# Minibinder design against a Pseudovibrio PilZ domain protein

Target sequence: MIPRPKLLEIENRDFKRHACHWPVVLLTDNFNRSCVIEDISNGGCRLLINTGKLVSGDTVKIQVPTRKLSFSGKVVWLHCEEAGIKFTSKPAKL

Starting binder: MKESEIHKRVKRLLAKLFRENPEINASFFKGMSLRILFRIARRIIRRKGLRKYAKELEEIAKEY

Computed backbone of the complex, before any changes:
């Protein structure tokens, strides 16, 4: 057992962008869409997603089944098959 | 080249990569483009050094 690695260090740079590849569900008022978080930080994430019917400013929820977490956020940009999300709340347990 | 067959094969591979999380199955990936599916699979396999799955993904990519 390694006592030195703390949760923050094991999850690495919790307050910086770091690569992950979390399968998630993005939820809007009108539809739900499976996608992937490609990187994440305290303030937001970048999604690999079919951006059809998404618009900048949309309010979304992101559910992360592998971590039992959800985030609330807003779409701040869309580009090709990527979307930038600004988190609007602390993560909540699913 | 049958795109629907390629989709099925990549989705099955991705489900294997997430077998510890049964809610992340092949149907979870149903709505993703083939481009996204390959990008996710390649990045996970490369990041984790999963050479067995790299060969399997390469086999599927030959049909694409």
């Amino acid at each position: 057992m390694i006592p030195r690695p703390k949760l923050l260090e094991i999850e690495n740079r919790d307050f910086k962008r770091h690569a992950c590849h979390w399968p998630v569900v993005l939820l809007t008022d009108n539809f739900n869409r499976s996608c992937v978080i490609e990187d994440i930080s305290n303030g937001g994430c970048r999604l690999l997603i079919n951006t059809g019917k998404l618009v900048s400013g949309d309010t979304v929820k992101i559910q992360v089944p592998t971590r039992k977490l959800s985030f609330s956020g807003k779409v701040v940009w869309l580009h090709c098959e990527e979307a930038g999300i600004k988190f609007t709340s602390k993560p909540a347990k699913l | 080249m049958k795109e629907s067959e390629i989709h099925k094969r990549v989705k099955r591979l991705l489900a294997k990569l997430f077998r510890e999380n049964p809610e992340i199955n092949a149907s979870f990936f149903k709505g993703m483009s083939l481009r996204i599916l390959f990008r996710i699979a390649r990045r996970i396999i490369r990041r984790k050094g999963l050479r067995k799955y790299a060969k399997e993904l390469e086999e599927i990519a030959k049909e694409y």

All structures and outcomes here were computed rather than measured, with each effect reflecting a model's assessment of the predicted interface.

## Round 1

F28M, M32N and I40F were predicted to destabilize the complex severely, so the starting binder remained the reference. Binder loop residues Phe28 and Met32 had covered target strand residues Pro23, Val24 and Ser34 to Val36, while Ile40 in helix 2 met Val36. The variant could not be placed reliably, perhaps because this largely nonpolar patch no longer fitted.

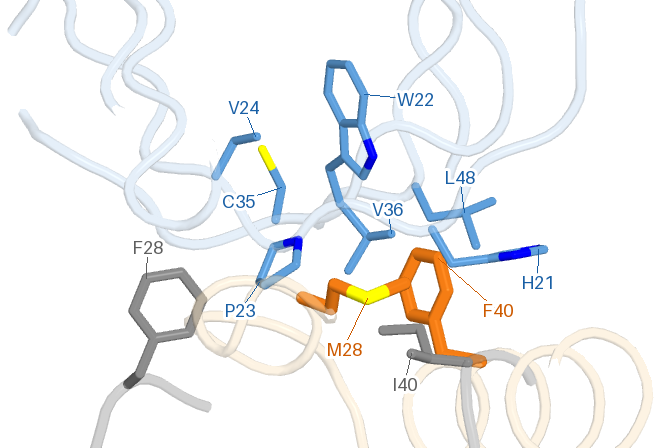
F28M and I40F overlaid on the earlier pose, with old side chains gray, new ones orange and target residues, including Pro23 and Val36, blue. Dashes in these pictures mark polar contacts in a single prediction; the text goes by what most predictions agree on, which may be fewer bonds.

## Round 2

With I36L and R43K, both in helix 2, the binder outperformed in silico and became the reference. Leu36 kept isoleucine's contacts with target Leu48, Ile49 and Glu81, reached Asn50, and added a hydrogen bond from its backbone to Glu81. Lys43 left target His21 for Leu48 and paired with Glu82 as well as Glu38. Either replacement could have improved the fit.

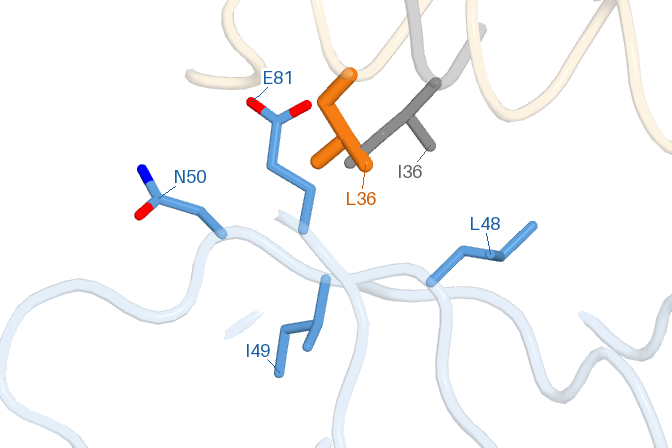
I36L beside target Leu48, Ile49, Asn50 and Glu81.

## Round 3

The M32W and I44V variant was predicted to bind far more weakly and was dropped. Binder Met32 had rested on target Ser34, and Ile44 on His21. No dependable pose emerged, so crowding by tryptophan and the shorter reach of valine were only possible explanations.

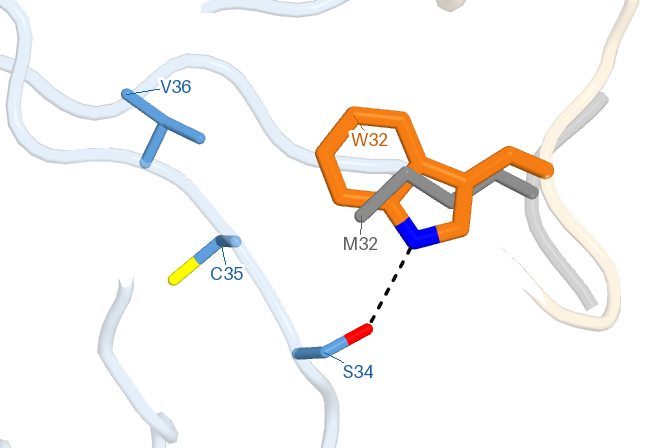
M32W near target Ser34, Cys35 and Val36.

## Round 4

Together, E23G, I24V and K43R were predicted to stabilize the complex, and all were carried forward. In the binder's loop, Gly23 gave up a contact with target Thr66, while Val24 stayed against Pro23. Arg43 kept lysine's salt bridges to target Glu38 and Glu82 but approached the positively charged Arg46. These contacts did not explain the gain.

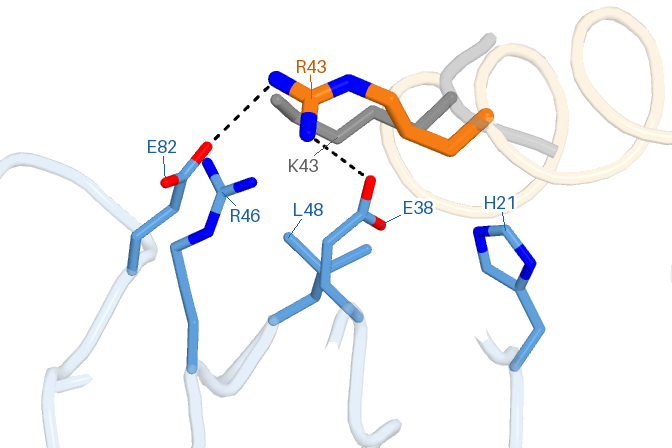
K43R among target Glu38, Arg46, Leu48 and Glu82.

## Round 5

L36R with R43Q underperformed heavily in silico, leaving the reference unchanged. Binder Leu36 had nestled against target Leu48 and Ile49, and Arg43 had paired with Glu38 and Glu82. The variant's position was uncertain. A charge on that nonpolar patch may have been costly, although the salt bridges were removed at the same time.

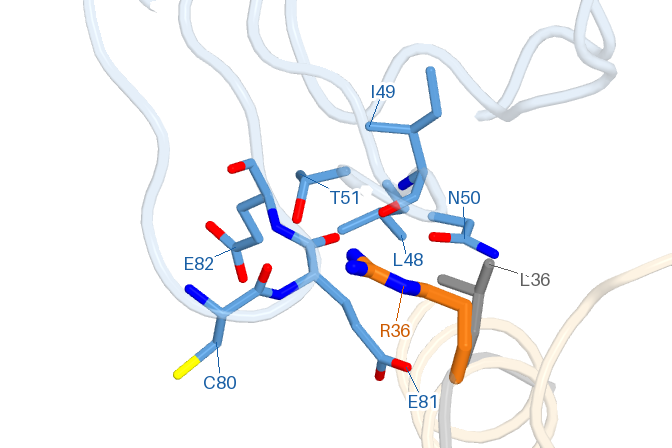
L36R overlaid on the earlier pose, near target Leu48, Ile49 and Glu81.

## Round 6

K8E and M32F left predicted binding about the same and were not adopted. Binder position 8, in helix 1, made no lasting target contact with either charge. Phe32 lay against target Ser34 as methionine had. Binder Leu36 lost its contact with Asn50 and its hydrogen bond to Glu81, at no evident net cost.

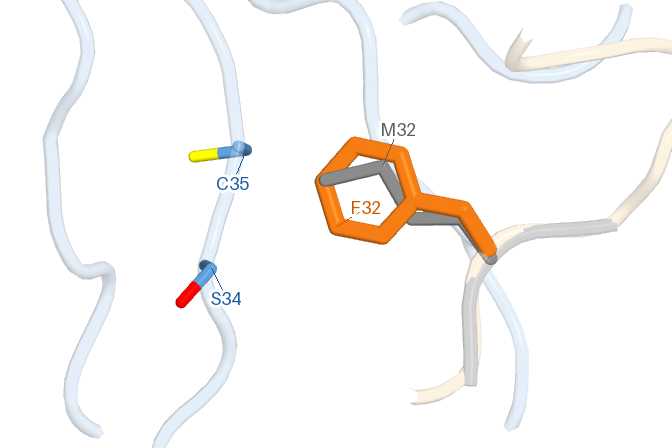
M32F beside target Ser34 and Cys35.

## Round 7

The binder carrying N21E, R43G and I44R was predicted to bind more tightly and took over as the reference. Glu21 kept the loop's contact with target Pro23. Gly43 only grazed target His21, giving up the salt bridges to Glu38 and Glu82 but also the approach to Arg46. Binder Arg44 lay against His21 and hydrogen-bonded to it through its own backbone, and the Gly31 backbone bonded to target Asn50.

Removing a long side chain may have let helix 2 settle closer, though no replacement was isolated. Charge repulsion persisted, since binder Arg39 now neighboured target Arg46.

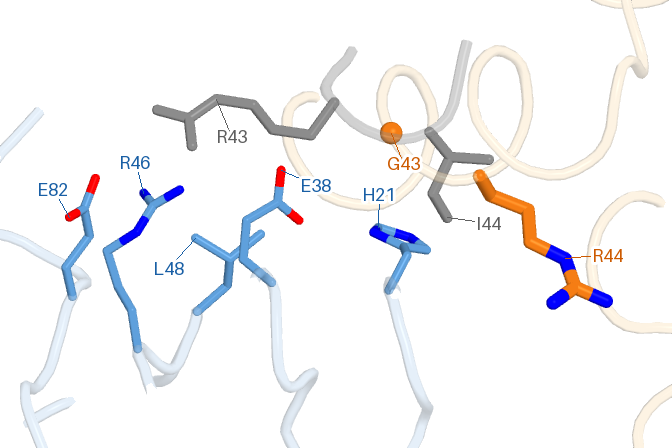
R43G and I44R near target His21, Glu38, Arg46 and Glu82.

## Round 8

M32F, G43R and K52Q were predicted to destabilize the complex and were discarded. Binder Phe32 still met target Ser34, and position 52 in helix 3 stayed clear of the target. Arg43 regained a salt bridge to target Glu38 but sat near Arg46. Meanwhile, binder Phe28 lost its contact with Val36, and Arg39 stopped resting against Glu82.

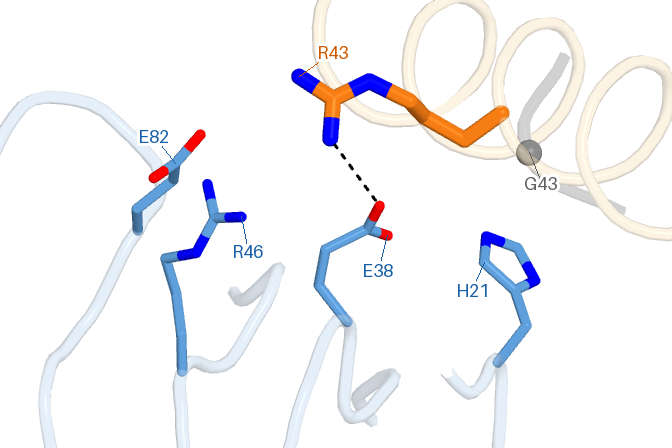
G43R with target His21, Glu38, Arg46 and Glu82.

## Round 9

Predicted binding was far weaker with F28Y, R39M and R47Q, and the reference stood. Binder Phe28 had spanned target Pro23, Ser34 and Val36, Arg39 had paired with Glu82, and Arg47 had bonded to the Ala19 backbone. With these separate attachments altered together and no trustworthy pose, the loss could not be assigned.

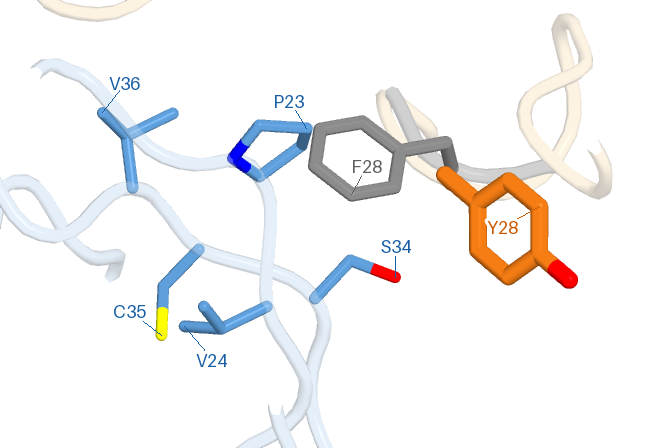
F28Y overlaid on the earlier pose, near target Pro23, Ser34 and Val36.

## Round 10

The pair M32F and G43R underperformed in silico and was set aside. Binder Phe32 kept the contact with target Ser34. Arg43 bridged to Glu38 and Glu82, again close to target Arg46, while Phe28 left Val36 and Leu36 lost its hydrogen bond to Glu81. Since M32F had appeared harmless in round 6, arginine was the likelier cause, perhaps by shifting the binder.

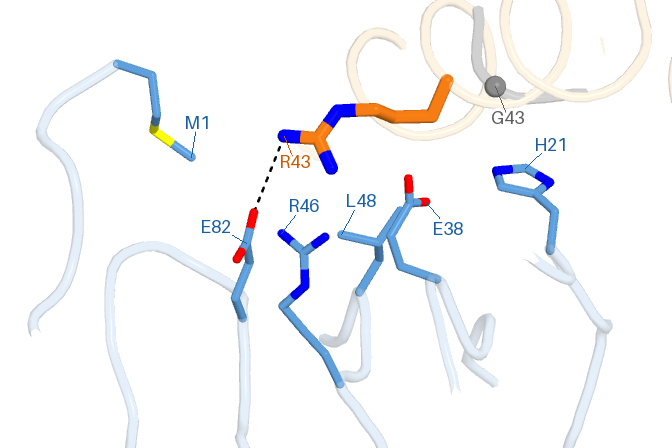
G43R among target His21, Glu38, Arg46, Leu48 and Glu82.

## Round 11

F28Y and R47I were predicted to destabilize the complex greatly, and neither was kept. Binder Tyr28 retained target Pro23 and formed a backbone hydrogen bond to Ser34, but lost Val36. Ile47 still touched target His21, yet its nonpolar side chain could not replace arginine's bond to Ala19. The backbone bonds from binder Ile40 and Arg44 to His21 also vanished, suggesting that this end of helix 2 had loosened.

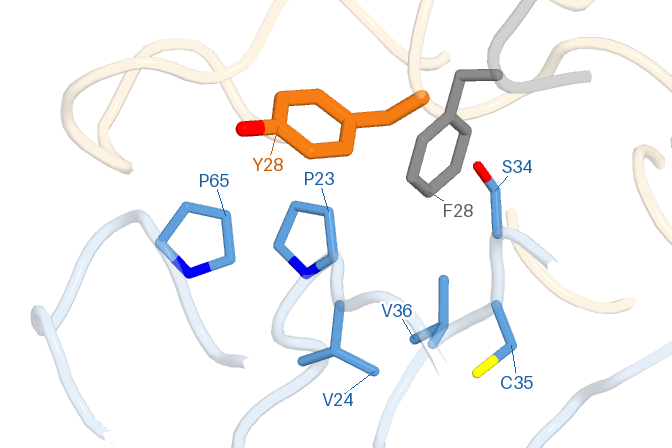
F28Y beside target Pro23, Ser34 and Val36.

## Round 12

Combining F28Y with G31Q gave a binder predicted to bind more weakly, so the reference held. Gln31 preserved the loop's backbone bond to target Asn50. Tyr28 gained hydrogen bonds to target Ser34 and the Cys35 backbone but again lost Val36. Its hydroxyl may have drawn the ring away from that nonpolar contact, although losing glycine's flexibility could also have mattered.

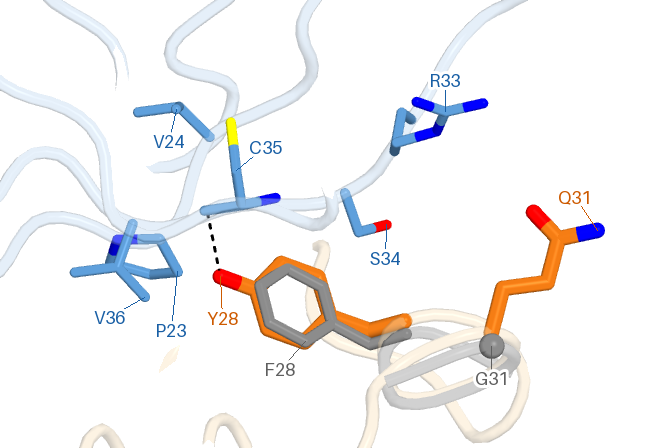
F28Y and G31Q with target Pro23, Ser34, Cys35 and Val36.

## Round 13

P22G and N25S performed on a par with the reference in silico and were not retained. In the binder's loop, position 22 only brushed target Thr66 before and after, and position 25 had no persistent partner. Binder Phe28 exchanged target Val36 for Val24, and contacts around His21 rearranged without a clear net effect.

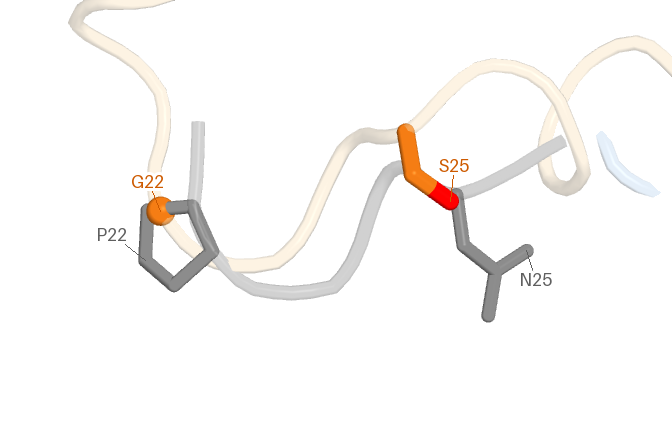
P22G and N25S, with no target residue close enough to be drawn.

## Round 14

A variant with E21L, R39S and R47F underperformed in silico and went no further. Binder Leu21 added target Thr66 to its Pro23 contact. Ser39, short and uncharged, lost the salt bridge to target Glu82, while Phe47 met Cys20 and His21 but gave up the bond to Ala19. The added nonpolar contacts apparently did not offset these losses or that of the bond from binder Gly31 to target Asn50.

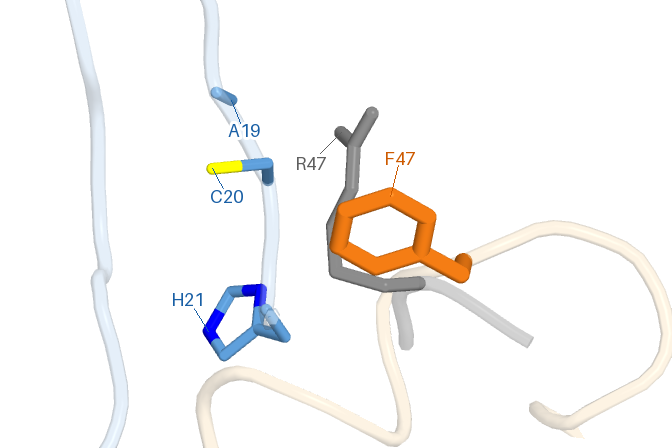
R47F beside target Ala19, Cys20 and His21.

## Round 15

P22A, L36F and R39H were predicted to bind much more weakly as a set, and the reference was kept. Binder Ala22 lost a marginal contact with target Thr66. Phe36 stayed on target Leu48 and Ile49 but lost Glu81, and His39 abandoned Glu82 to hydrogen-bond with His21 and Glu38. Binder Gly31 and Ser33 also lost their bonds to Asn50 and Glu81, suggesting displacement from this edge of the site.

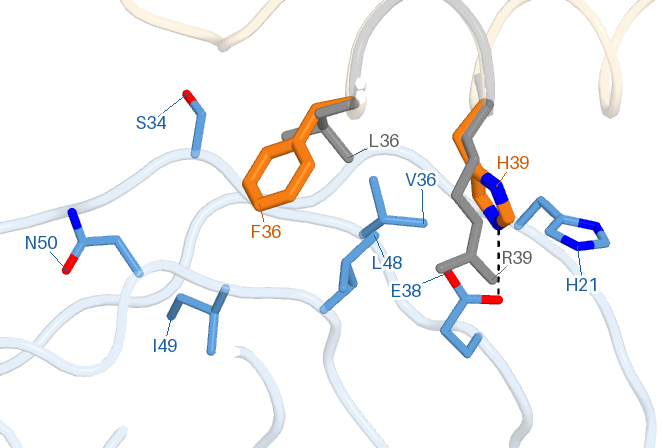
L36F and R39H, with the old binder overlaid on the new pose, near target His21, Glu38, Leu48 and Ile49.

## Round 16

S4A, G43R and R44L were predicted to destabilize the complex and were not taken up. Binder position 4, in helix 1, remained out of contact. Arg43 again paired with target Glu38 and Glu82 beside Arg46. Leu44 touched target His21 without the former backbone bond, and binder Gly31 lost its bond to Asn50, both consistent with a poorer seating of the binder.

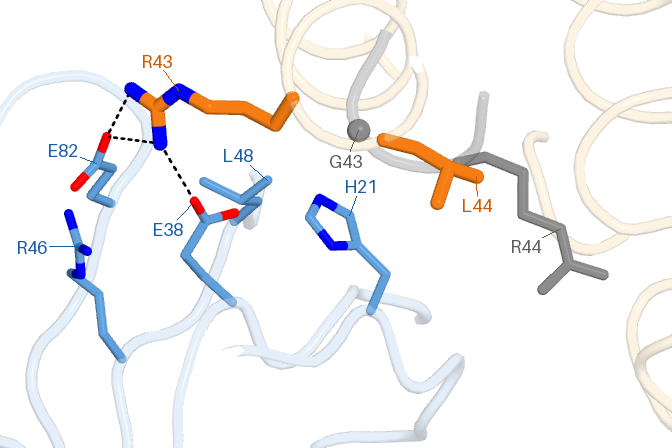
G43R and R44L near target His21, Glu38, Arg46 and Glu82.

## Round 17

With E21V, V24Y and G43L, the binder underperformed by a wide margin in silico, and the reference stayed. Val21 kept its contact with target Pro23, but the bulky Tyr24 only skimmed that residue and binder Phe18 lost it. Leu43 pressed against target His21, Glu38 and Leu48, while the binder's hydrogen bonds to Asn50 and Glu81 from Gly31 and Ser33 disappeared. Extra bulk at 24 or 43 may have pushed the binder out of place.

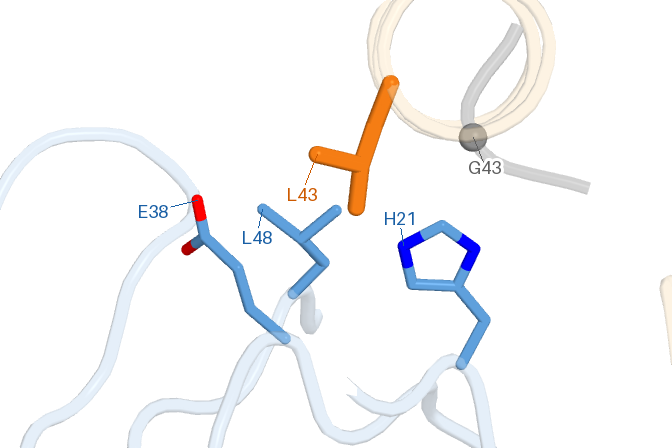
G43L against target His21, Glu38 and Leu48.

## The best design and what the target wants

The round 7 design was best overall, carrying N21E, E23G, I24V, I36L, R43G and I44R. It had a confidently modelled interface and was predicted to bind far more tightly than the starting binder.

Final binder: MKESEIHKRVKRLLAKLFREEPGVNASFFKGMSLRLLFRIARGRIRRKGLRKYAKELEEIAKEY

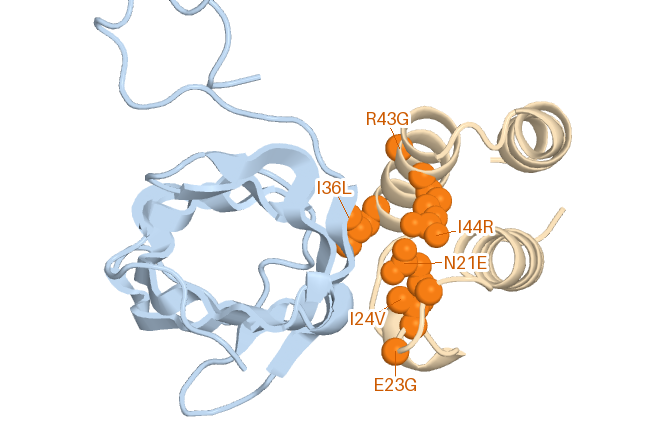
The final complex, with the target pale blue, the binder pale orange and side chains that differ from the start as orange spheres.

The predictions favored nonpolar cover for the target's strands: binder Phe18 and Val24 on Pro23, Phe28 across Pro23, Ser34 and Val36, and the moderately sized Leu36 and Ile40 around Leu48. Methionine or phenylalanine appeared acceptable at binder position 32.

Around this core, they favored binder Ser33 and Arg35 at target Glu81, Arg39 at Glu82, Arg46 at Glu38, and Arg47 at the Ala19 backbone. Binder backbone bonds from Gly31 to Asn50, Leu36 to Glu81, and Ile40 and Arg44 to His21 completed the interface. Once binder Glu21 and Arg44 were present, glycine was preferred at 43, even over an arginine that formed salt bridges.

The predictions argued against replacing binder Phe28, even with tyrosine, putting charge or an aromatic ring at 36, removing Arg39 or Arg47, and adding bulk at 24 or 43. Every round combined replacements, so these preferences remain inferences about individual positions.